# Binder substitutions at a helical surface of MntR

A phenylalanine on one helix of MntR, a bacterial transcriptional regulator, marks the site examined here. Around it lie leucines and a valine, interspersed with glutamates and lysines.

Target sequence: MNLSKSFEDYLETIYLIKKLNGVVRVKNVAKDLDVSMPSVTGAVKKLAGIDLVIYEKYGLIKLTKKGEKLAKEVYKKHEALFVFLTKFLGVTKEVALKEACAIEHDISDSTLKKLKKFIARR

Starting binder, a 67-residue miniprotein: SPSDYDHTTAKGRRQARFDFLWLAGQAEKAGDREAFRRVEREYSKVFPDEAEEARERGMTFYDFILS

Predicted structure:
Amino acid sequence: MNLSKSFEDYLETIYLIKKLNGVVRVKNVAKDLDVSMPSVTGAVKKLAGIDLVIYEKYGLIKLTKKGEKLAKEVYKKHEALFVFLTKFLGVTKEVALKEACAIEHDISDSTLKKLKKFIARR
Amino acid sequence: SPSDYDHTTAKGRRQARFDFLWLAGQAEKAGDREAFRRVEREYSKVFPDEAEEARERGMTFYDFILS
């Protein structure tokens, strides 16, 4: 499943807040992403429409099983790309943070798997 | 430095996590085992559940994250 960059950011943020606090609310996501609460609600409703989250009363957000799996995958892709760019290519930390995020949306799962094997052999 | 981020927020923990990856990667590239162990100890304070899972699998935190 391919998500836009912004929806992947929302999903990852929801996952990380869940791990930190156990409970995820619209206000937490809005603060963390520095966006308005209406923007969060709009994104969350779209993610709910494709069965990645559940939006409940009083701004409560829950991950579905499918949503949690996808959030973990996005997070792992970002980490692998960051290590490749910094450790192996010598890209600066600041540039690698931006570029890993940009690349992860366009890289295939098969290419990423080969990249992870390259990193692991080193 | 990973200690410079707010570990009570998801954003800060994410920022710290990438700093830990960077520091560990640099330490490993340099062959600096002492630096790597320092990074691993600090990571374990911020992410204790992940550190425990890595230990249960017989892995460093760095290899665990990248697996």
């Amino acid at each position: 499943m391919n998500l836009s960059k912004s929806f992947e950011d929302y999903l990852e943020t929801i996952y990380l807040i869940k791990k930190l606090n156990g409970v995820v609310r619209v206000k937490n996501v809005a603060k963390d992403l520095d966006v308005s609460m209406p923007s969060v609600t709009g994104a969350v409703k779209k993610l709910a429409g494709i069965d990645l989250v559940i939006y409940e009363k009083y701004g409560l957000i829950k991950l579905t099983k499918k949503g949690e799996k996808l959030a973990k995958e996005v997070y792992k892709k970002h980490e692998a790309l960051f290590v490749f760019l910094t450790k192996f290519l010598g890209v600066t930390k600041e540039v690698a943070l931006k570029e890993a995020c940009a690349i992860e949306h366009d890289i295939s799962d098969s290419t990423l798997k080969k990249l992870k094997k390259f990193i692991a052999r080193r | 430095s990973p200690s410079d981020y707010d570990h009570t927020t998801a954003k800060g923990r994410r920022q710290a996590r990438f700093d830990f990856l960077w520091l560990a990667g640099q330490a490993e590239k340099a062959g600096d085992r002492e630096a790597f162990r320092r990074v691993e100890r600090e990571y374990s304070k911020v992410f204790p559940d992940e550190a425990e899972e890595a230990r249960e699998r017989g892995m460093t935190f760095y290899d665990f994250i990248l697996s």

Every structure and effect described here comes from computer prediction, with nothing measured in the laboratory. The binder lays its first helix across that phenylalanine, target Phe82, while its fourth helix reaches target Val83. Each round is compared with the reference, the best design up to that point.

## The edges near target Val83 and Leu20

Round 1 puts alanine in place of binder His7, a loop residue that grazes target Leu20, and phenylalanine in place of Tyr62, which rests against target Val83. The pair is predicted to be beneficial and becomes the reference. Ala7 still grazes Leu20, while Phe62 adds contact with target Lys87. A ring without a hydroxyl may suit this nonpolar spot, although either substitution could be responsible.

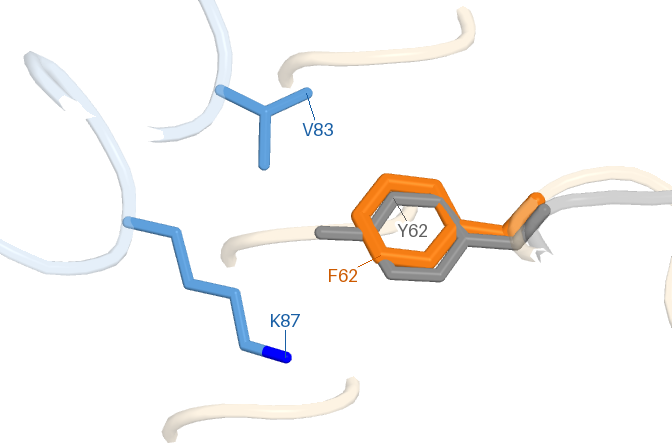
Phenylalanine in place of binder Tyr62 beside target Val83 and Lys87, with the old side chain gray, the new one orange and target residues blue. Dashes in these pictures mark polar contacts in a single prediction; the text counts only contacts that most of the models share.

Round 2 tests methionine in place of binder Thr9, another loop residue at the fringe of target Leu20. The predicted effect is strongly deleterious, and the complex has no reliable placement. So light a contact does not explain this; threonine may instead stabilize the start of the first helix.

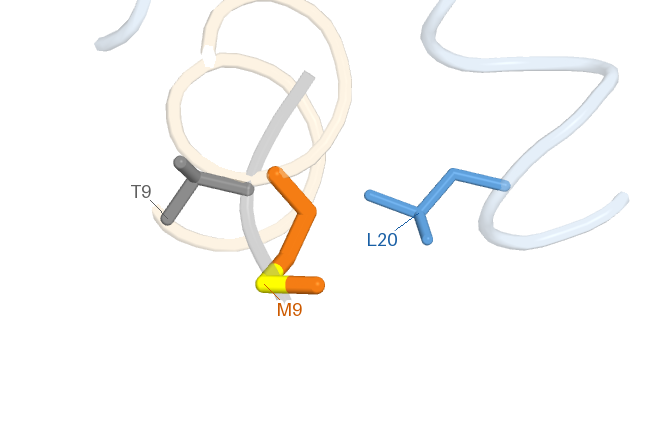
Methionine in place of binder Thr9 near target Leu20, with the variant overlaid on the earlier pose.

## The first helix and the contact at target Lys76

Binder Arg13 lies against target Leu20, and Asp19 forms a salt bridge with target Lys93. Round 3 places leucine at 13 and serine at 19, a combination predicted to be strongly deleterious. Again no dependable pose emerges. Serine cannot supply the charge pairing, but its effect is inseparable from that of the leucine.

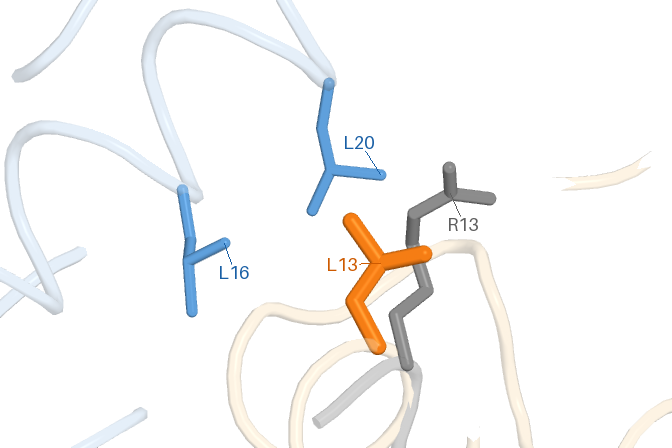
Leucine in place of binder Arg13, with target Leu16 and Leu20.

Round 4 introduces glutamine in place of binder Arg14, which pairs with target Glu12, touches Leu16 and hydrogen-bonds to His78. It also puts tyrosine in place of Trp22, which sits against target Phe82, Thr86 and Lys93. Together they are predicted to be neutral, and the reference stands. Gln14 keeps only Leu16, Tyr22 retains the tryptophan's partners, and binder Gln26 gains a hydrogen bond to the Thr86 backbone. Gains and losses may cancel.

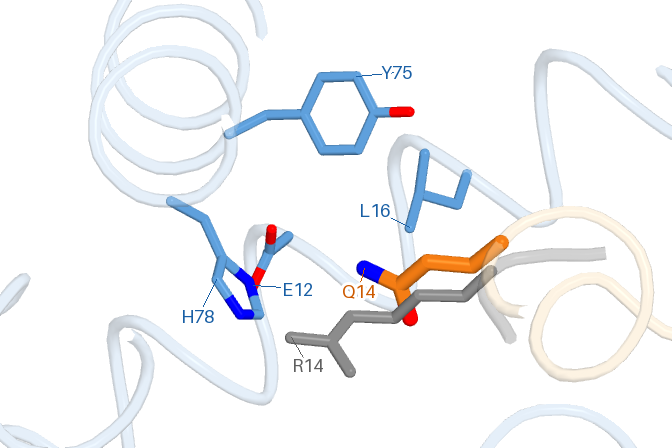
Glutamine in place of binder Arg14, with target Glu12, Leu16, Tyr75 and His78.

Round 5 has alanine in place of binder Pro48, which makes no lasting target contact, and threonine in place of Ile65, which touches target Glu79 and makes a backbone hydrogen bond with Lys76. The prediction is beneficial, and both are carried forward. Thr65 keeps the hydrogen bond but leaves Glu79, and binder Lys29 now meets target Lys87. A smaller, polar residue may suit these charged neighbors, though Ala48 could act through the binder's third helix.

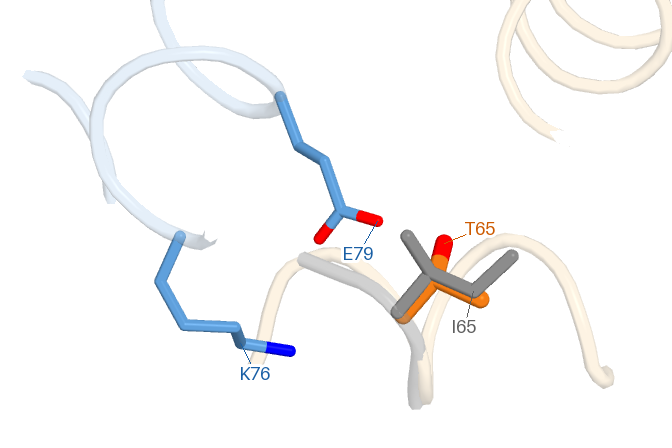
Threonine in place of binder Ile65, with target Lys76 and Glu79.

Round 6 isolates tyrosine in place of binder Trp22, the ring against target Phe82, Thr86 and Lys93. Predicted to be beneficial, it joins the reference. The partners are unchanged and so offer no clear explanation, but the smaller ring may fit this partly polar surface more easily.

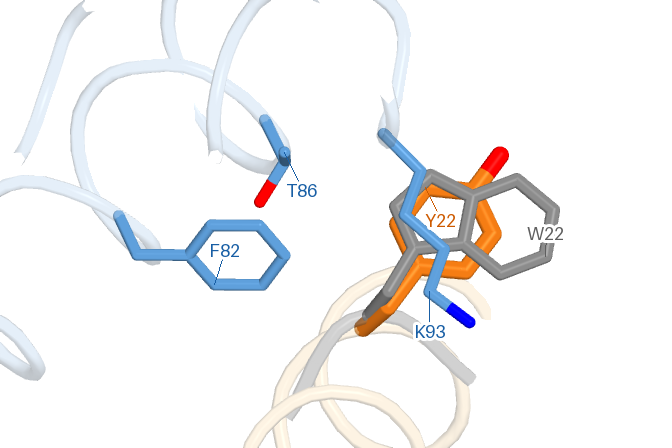
Tyrosine in place of binder Trp22, with target Phe82, Thr86 and Lys93.

Round 7 restores histidine in place of binder Ala7, beside target Leu20, and isoleucine in place of Thr65, bonded to target Lys76. This double reversal is predicted to be deleterious. His7 only brushes Leu20 and Ile65 regains Glu79, while binder Glu28 loses its packing against target Lys87. At least one of the smaller residues seems to help.

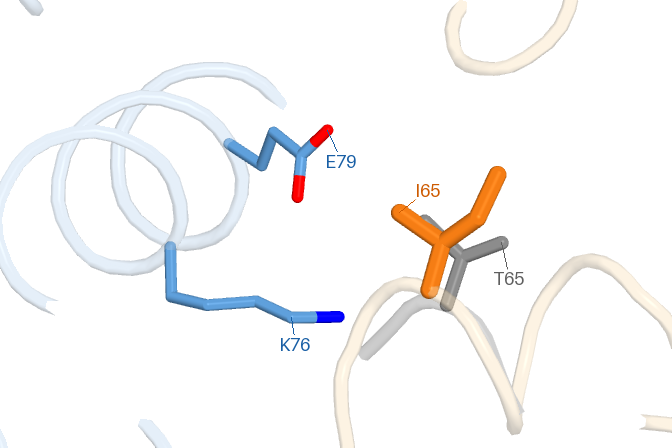
Isoleucine in place of binder Thr65, with target Lys76 and Glu79.

## Position 14 and the supporting helices

Round 8 puts lysine in place of binder Arg14, the partner of target Glu12, Leu16 and His78, and aspartate in place of Leu66, which covers target Val83. A strongly deleterious effect is predicted. The binder adopts another pose, with Lys14 against target Leu97 and Asp66 out of steady contact. Placing a charge against nonpolar Val83 is a plausible cause, although the lysine may contribute.

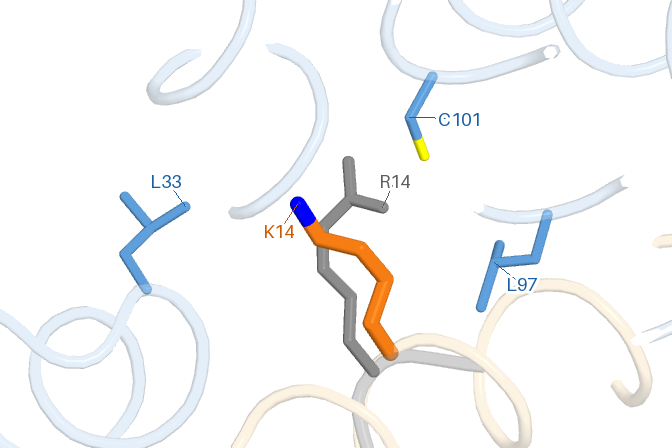
Lysine in place of binder Arg14, with target Leu33, Leu97 and Cys101 and the old binder overlaid on the new pose.

In round 9, valine stands in place of binder Glu50, which skims target Lys19, and glutamate in place of Asp63, which has no stable target partner. The pair is predicted to be deleterious. The pose changes, bringing Val50 against target Asn21, while Glu63 remains unengaged. These contacts leave the cause unclear.

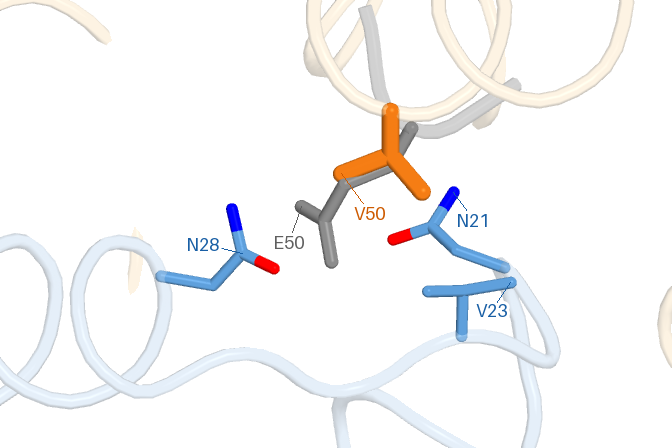
Valine in place of binder Glu50, with target Asn21, Val23 and Asn28 and the old binder overlaid on the new pose.

Round 10 tests glutamine in place of binder Arg14 alone, at the position contacting target Glu12, Leu16 and His78. The substitution is predicted to be neutral and is not retained. Gln14 preserves only the packing on Leu16, which suggests that the arginine's salt bridge and hydrogen bond add little net benefit.

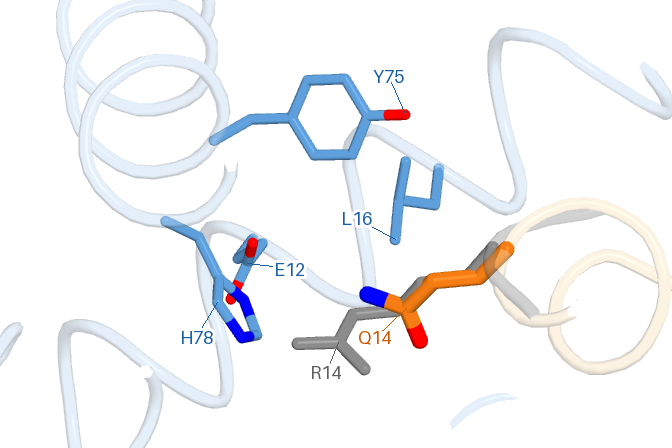
Glutamine in place of binder Arg14, shown among target Glu12, Leu16, Tyr75 and His78.

## The surface around target Phe82

Binder Phe18 nestles among target His78, Glu79, Phe82 and Leu97, and Tyr22 meets Phe82, Thr86 and Lys93. Round 11 puts valine in place of Phe18 and tryptophan in place of Tyr22, with a strongly deleterious predicted result. Trp22 keeps the same partners, but Val18 reaches only Phe82 and Leu97, and binder Arg14 trades target Glu12 and His78 for Thr13 and Asp32. Valine probably underfills the site, compounding the return to the less favored tryptophan.

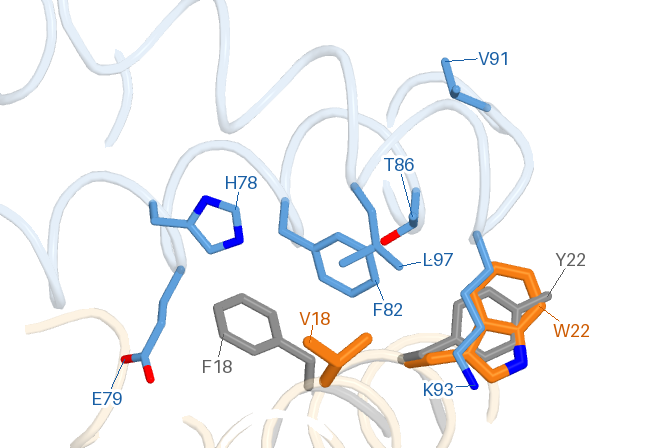
Valine in place of binder Phe18 and tryptophan in place of Tyr22, with target His78, Glu79, Phe82, Thr86, Lys93 and Leu97.

Round 12 combines alanine in place of binder Phe20, which has no persistent target contact, with methionine in place of Thr65, bonded to target Lys76. The outcome is predicted to be deleterious. In a different pose, Ala20 meets target Leu20 and Met65 skims Lys19 and Leu20. Phe20 may support the binder's own fold, but methionine could equally disturb the fit.

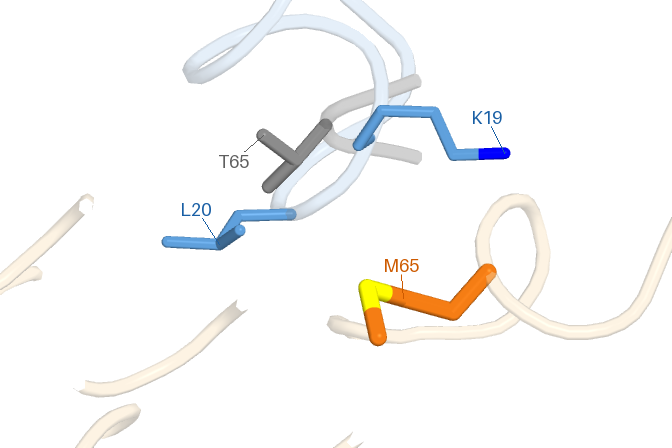
Methionine in place of binder Thr65, with target Lys19 and Leu20 and the old binder overlaid on the new pose.

Round 13 places methionine at binder Phe18, in the site lined by target Phe82, and leucine at Lys29, which lies along target Lys87 and hydrogen-bonds to its backbone. These too are predicted to be deleterious. Met18 keeps the ring's partners, whereas Leu29 loses the hydrogen bond, as binder Gln26 does with target Thr86. Either the flexible methionine or the weakened polar edge could account for the decline.

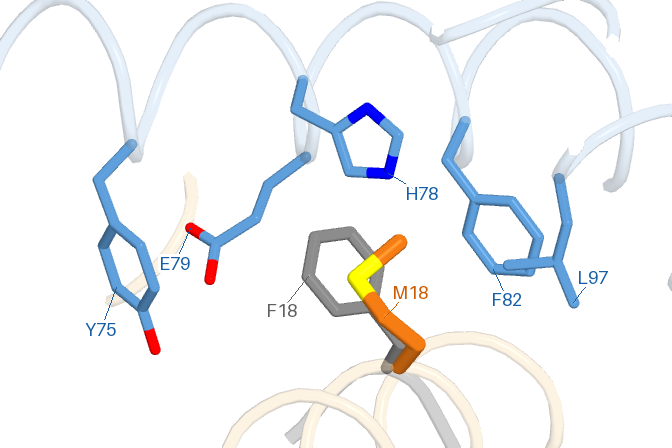
Methionine in place of binder Phe18, with target Tyr75, His78, Glu79, Phe82 and Leu97.

Round 14 introduces only glutamate in place of binder Phe18, amid target His78, Glu79, Phe82 and Leu97. Its predicted effect is deleterious. Glu18 hydrogen-bonds to His78 and touches Leu97 but no longer packs against Phe82 or Glu79. A polar bond apparently cannot replace the ring's broad contact, particularly with acidic Glu79 nearby.

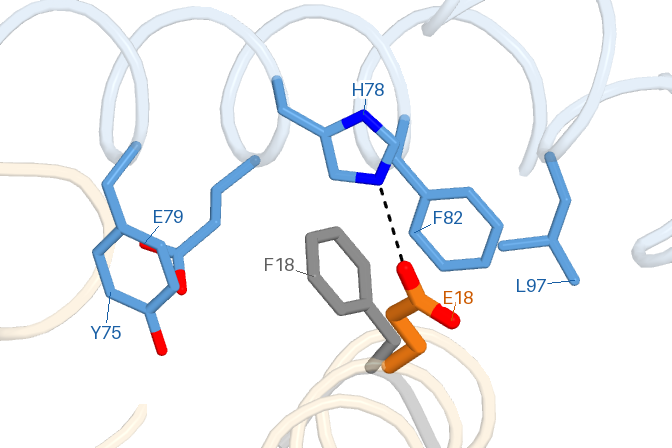
Glutamate in place of binder Phe18, with target Tyr75, His78, Glu79, Phe82 and Leu97.

## The charge pairs at target Glu79 and Lys87

Round 15 puts lysine in place of binder Arg17, which pairs with target Glu79 and hydrogen-bonds to Tyr75 but sits near positively charged Lys19. This is predicted to be beneficial and enters the reference. Lys17 keeps the salt bridge while shedding the Tyr75 bond and the close approach to Lys19, and binder Phe18 now reaches Tyr75. Reduced repulsion and fuller ring packing are likely explanations.

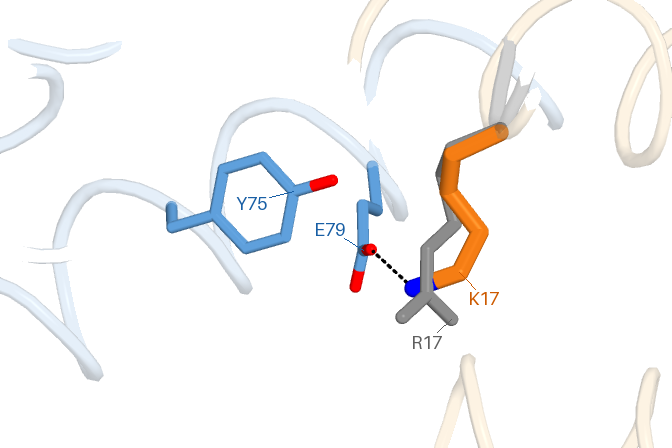
Lysine in place of binder Arg17, with target Tyr75 and Glu79.

Round 16 tests aspartate in place of binder Glu28, which lies against target Lys87 and forms a salt bridge with it. The prediction is neutral, so glutamate stays. Asp28 maintains both interactions, suggesting that flexible Lys87 accommodates either length of acid.

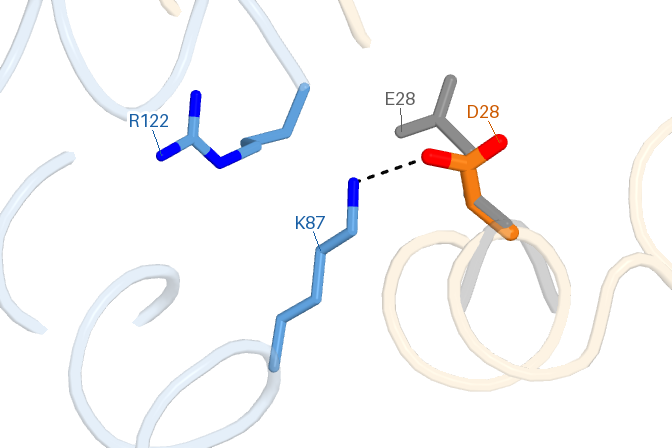
Aspartate in place of binder Glu28, with target Lys87 and Arg122.

## What the predictions favor at this site

The best design is the reference from round 15, carrying Ala7, Lys17, Tyr22, Ala48, Phe62 and Thr65. It is predicted to be a large improvement on the start, with a confidently modelled interface.

Final sequence: SPSDYDATTAKGRRQAKFDFLYLAGQAEKAGDREAFRRVEREYSKVFADEAEEARERGMTFFDFTLS

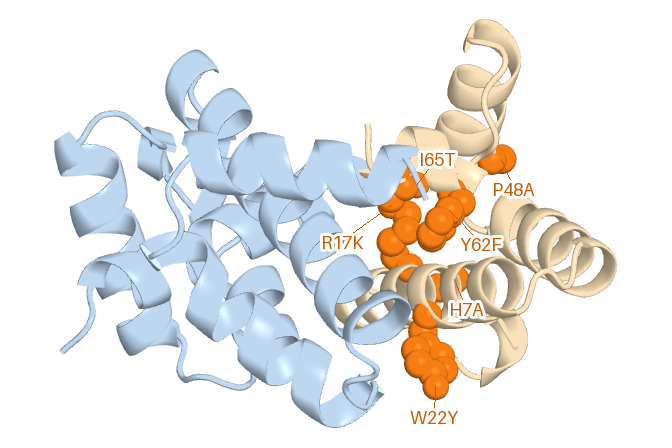
The whole final complex, with the target pale blue, the binder pale orange and side chains that differ from the start as orange spheres.

The predictions favor a nonpolar center with polar margins. Binder position 18 suits a phenylalanine spanning target Tyr75, His78, Glu79, Phe82 and Leu97, and position 22 prefers tyrosine to tryptophan. Binder Leu21, Phe62 and Leu66 cover target Val83, although none is tested alone.

At the margins, binder position 17 favors lysine opposite target Glu79, position 28 accepts either acid opposite Lys87, and position 14 tolerates arginine or glutamine against Leu16. Evidence from paired substitutions supports, less firmly, keeping binder Arg13, Asp19, Lys29 and Thr65.

The predictions argue against methionine at binder position 9 and an acid at 18. With less certainty, they also disfavor valine or methionine at 18, a charge at 66, and nonpolar replacements at 50 or 65, as well as removal of the Phe20 ring, even though it lacks a steady target contact.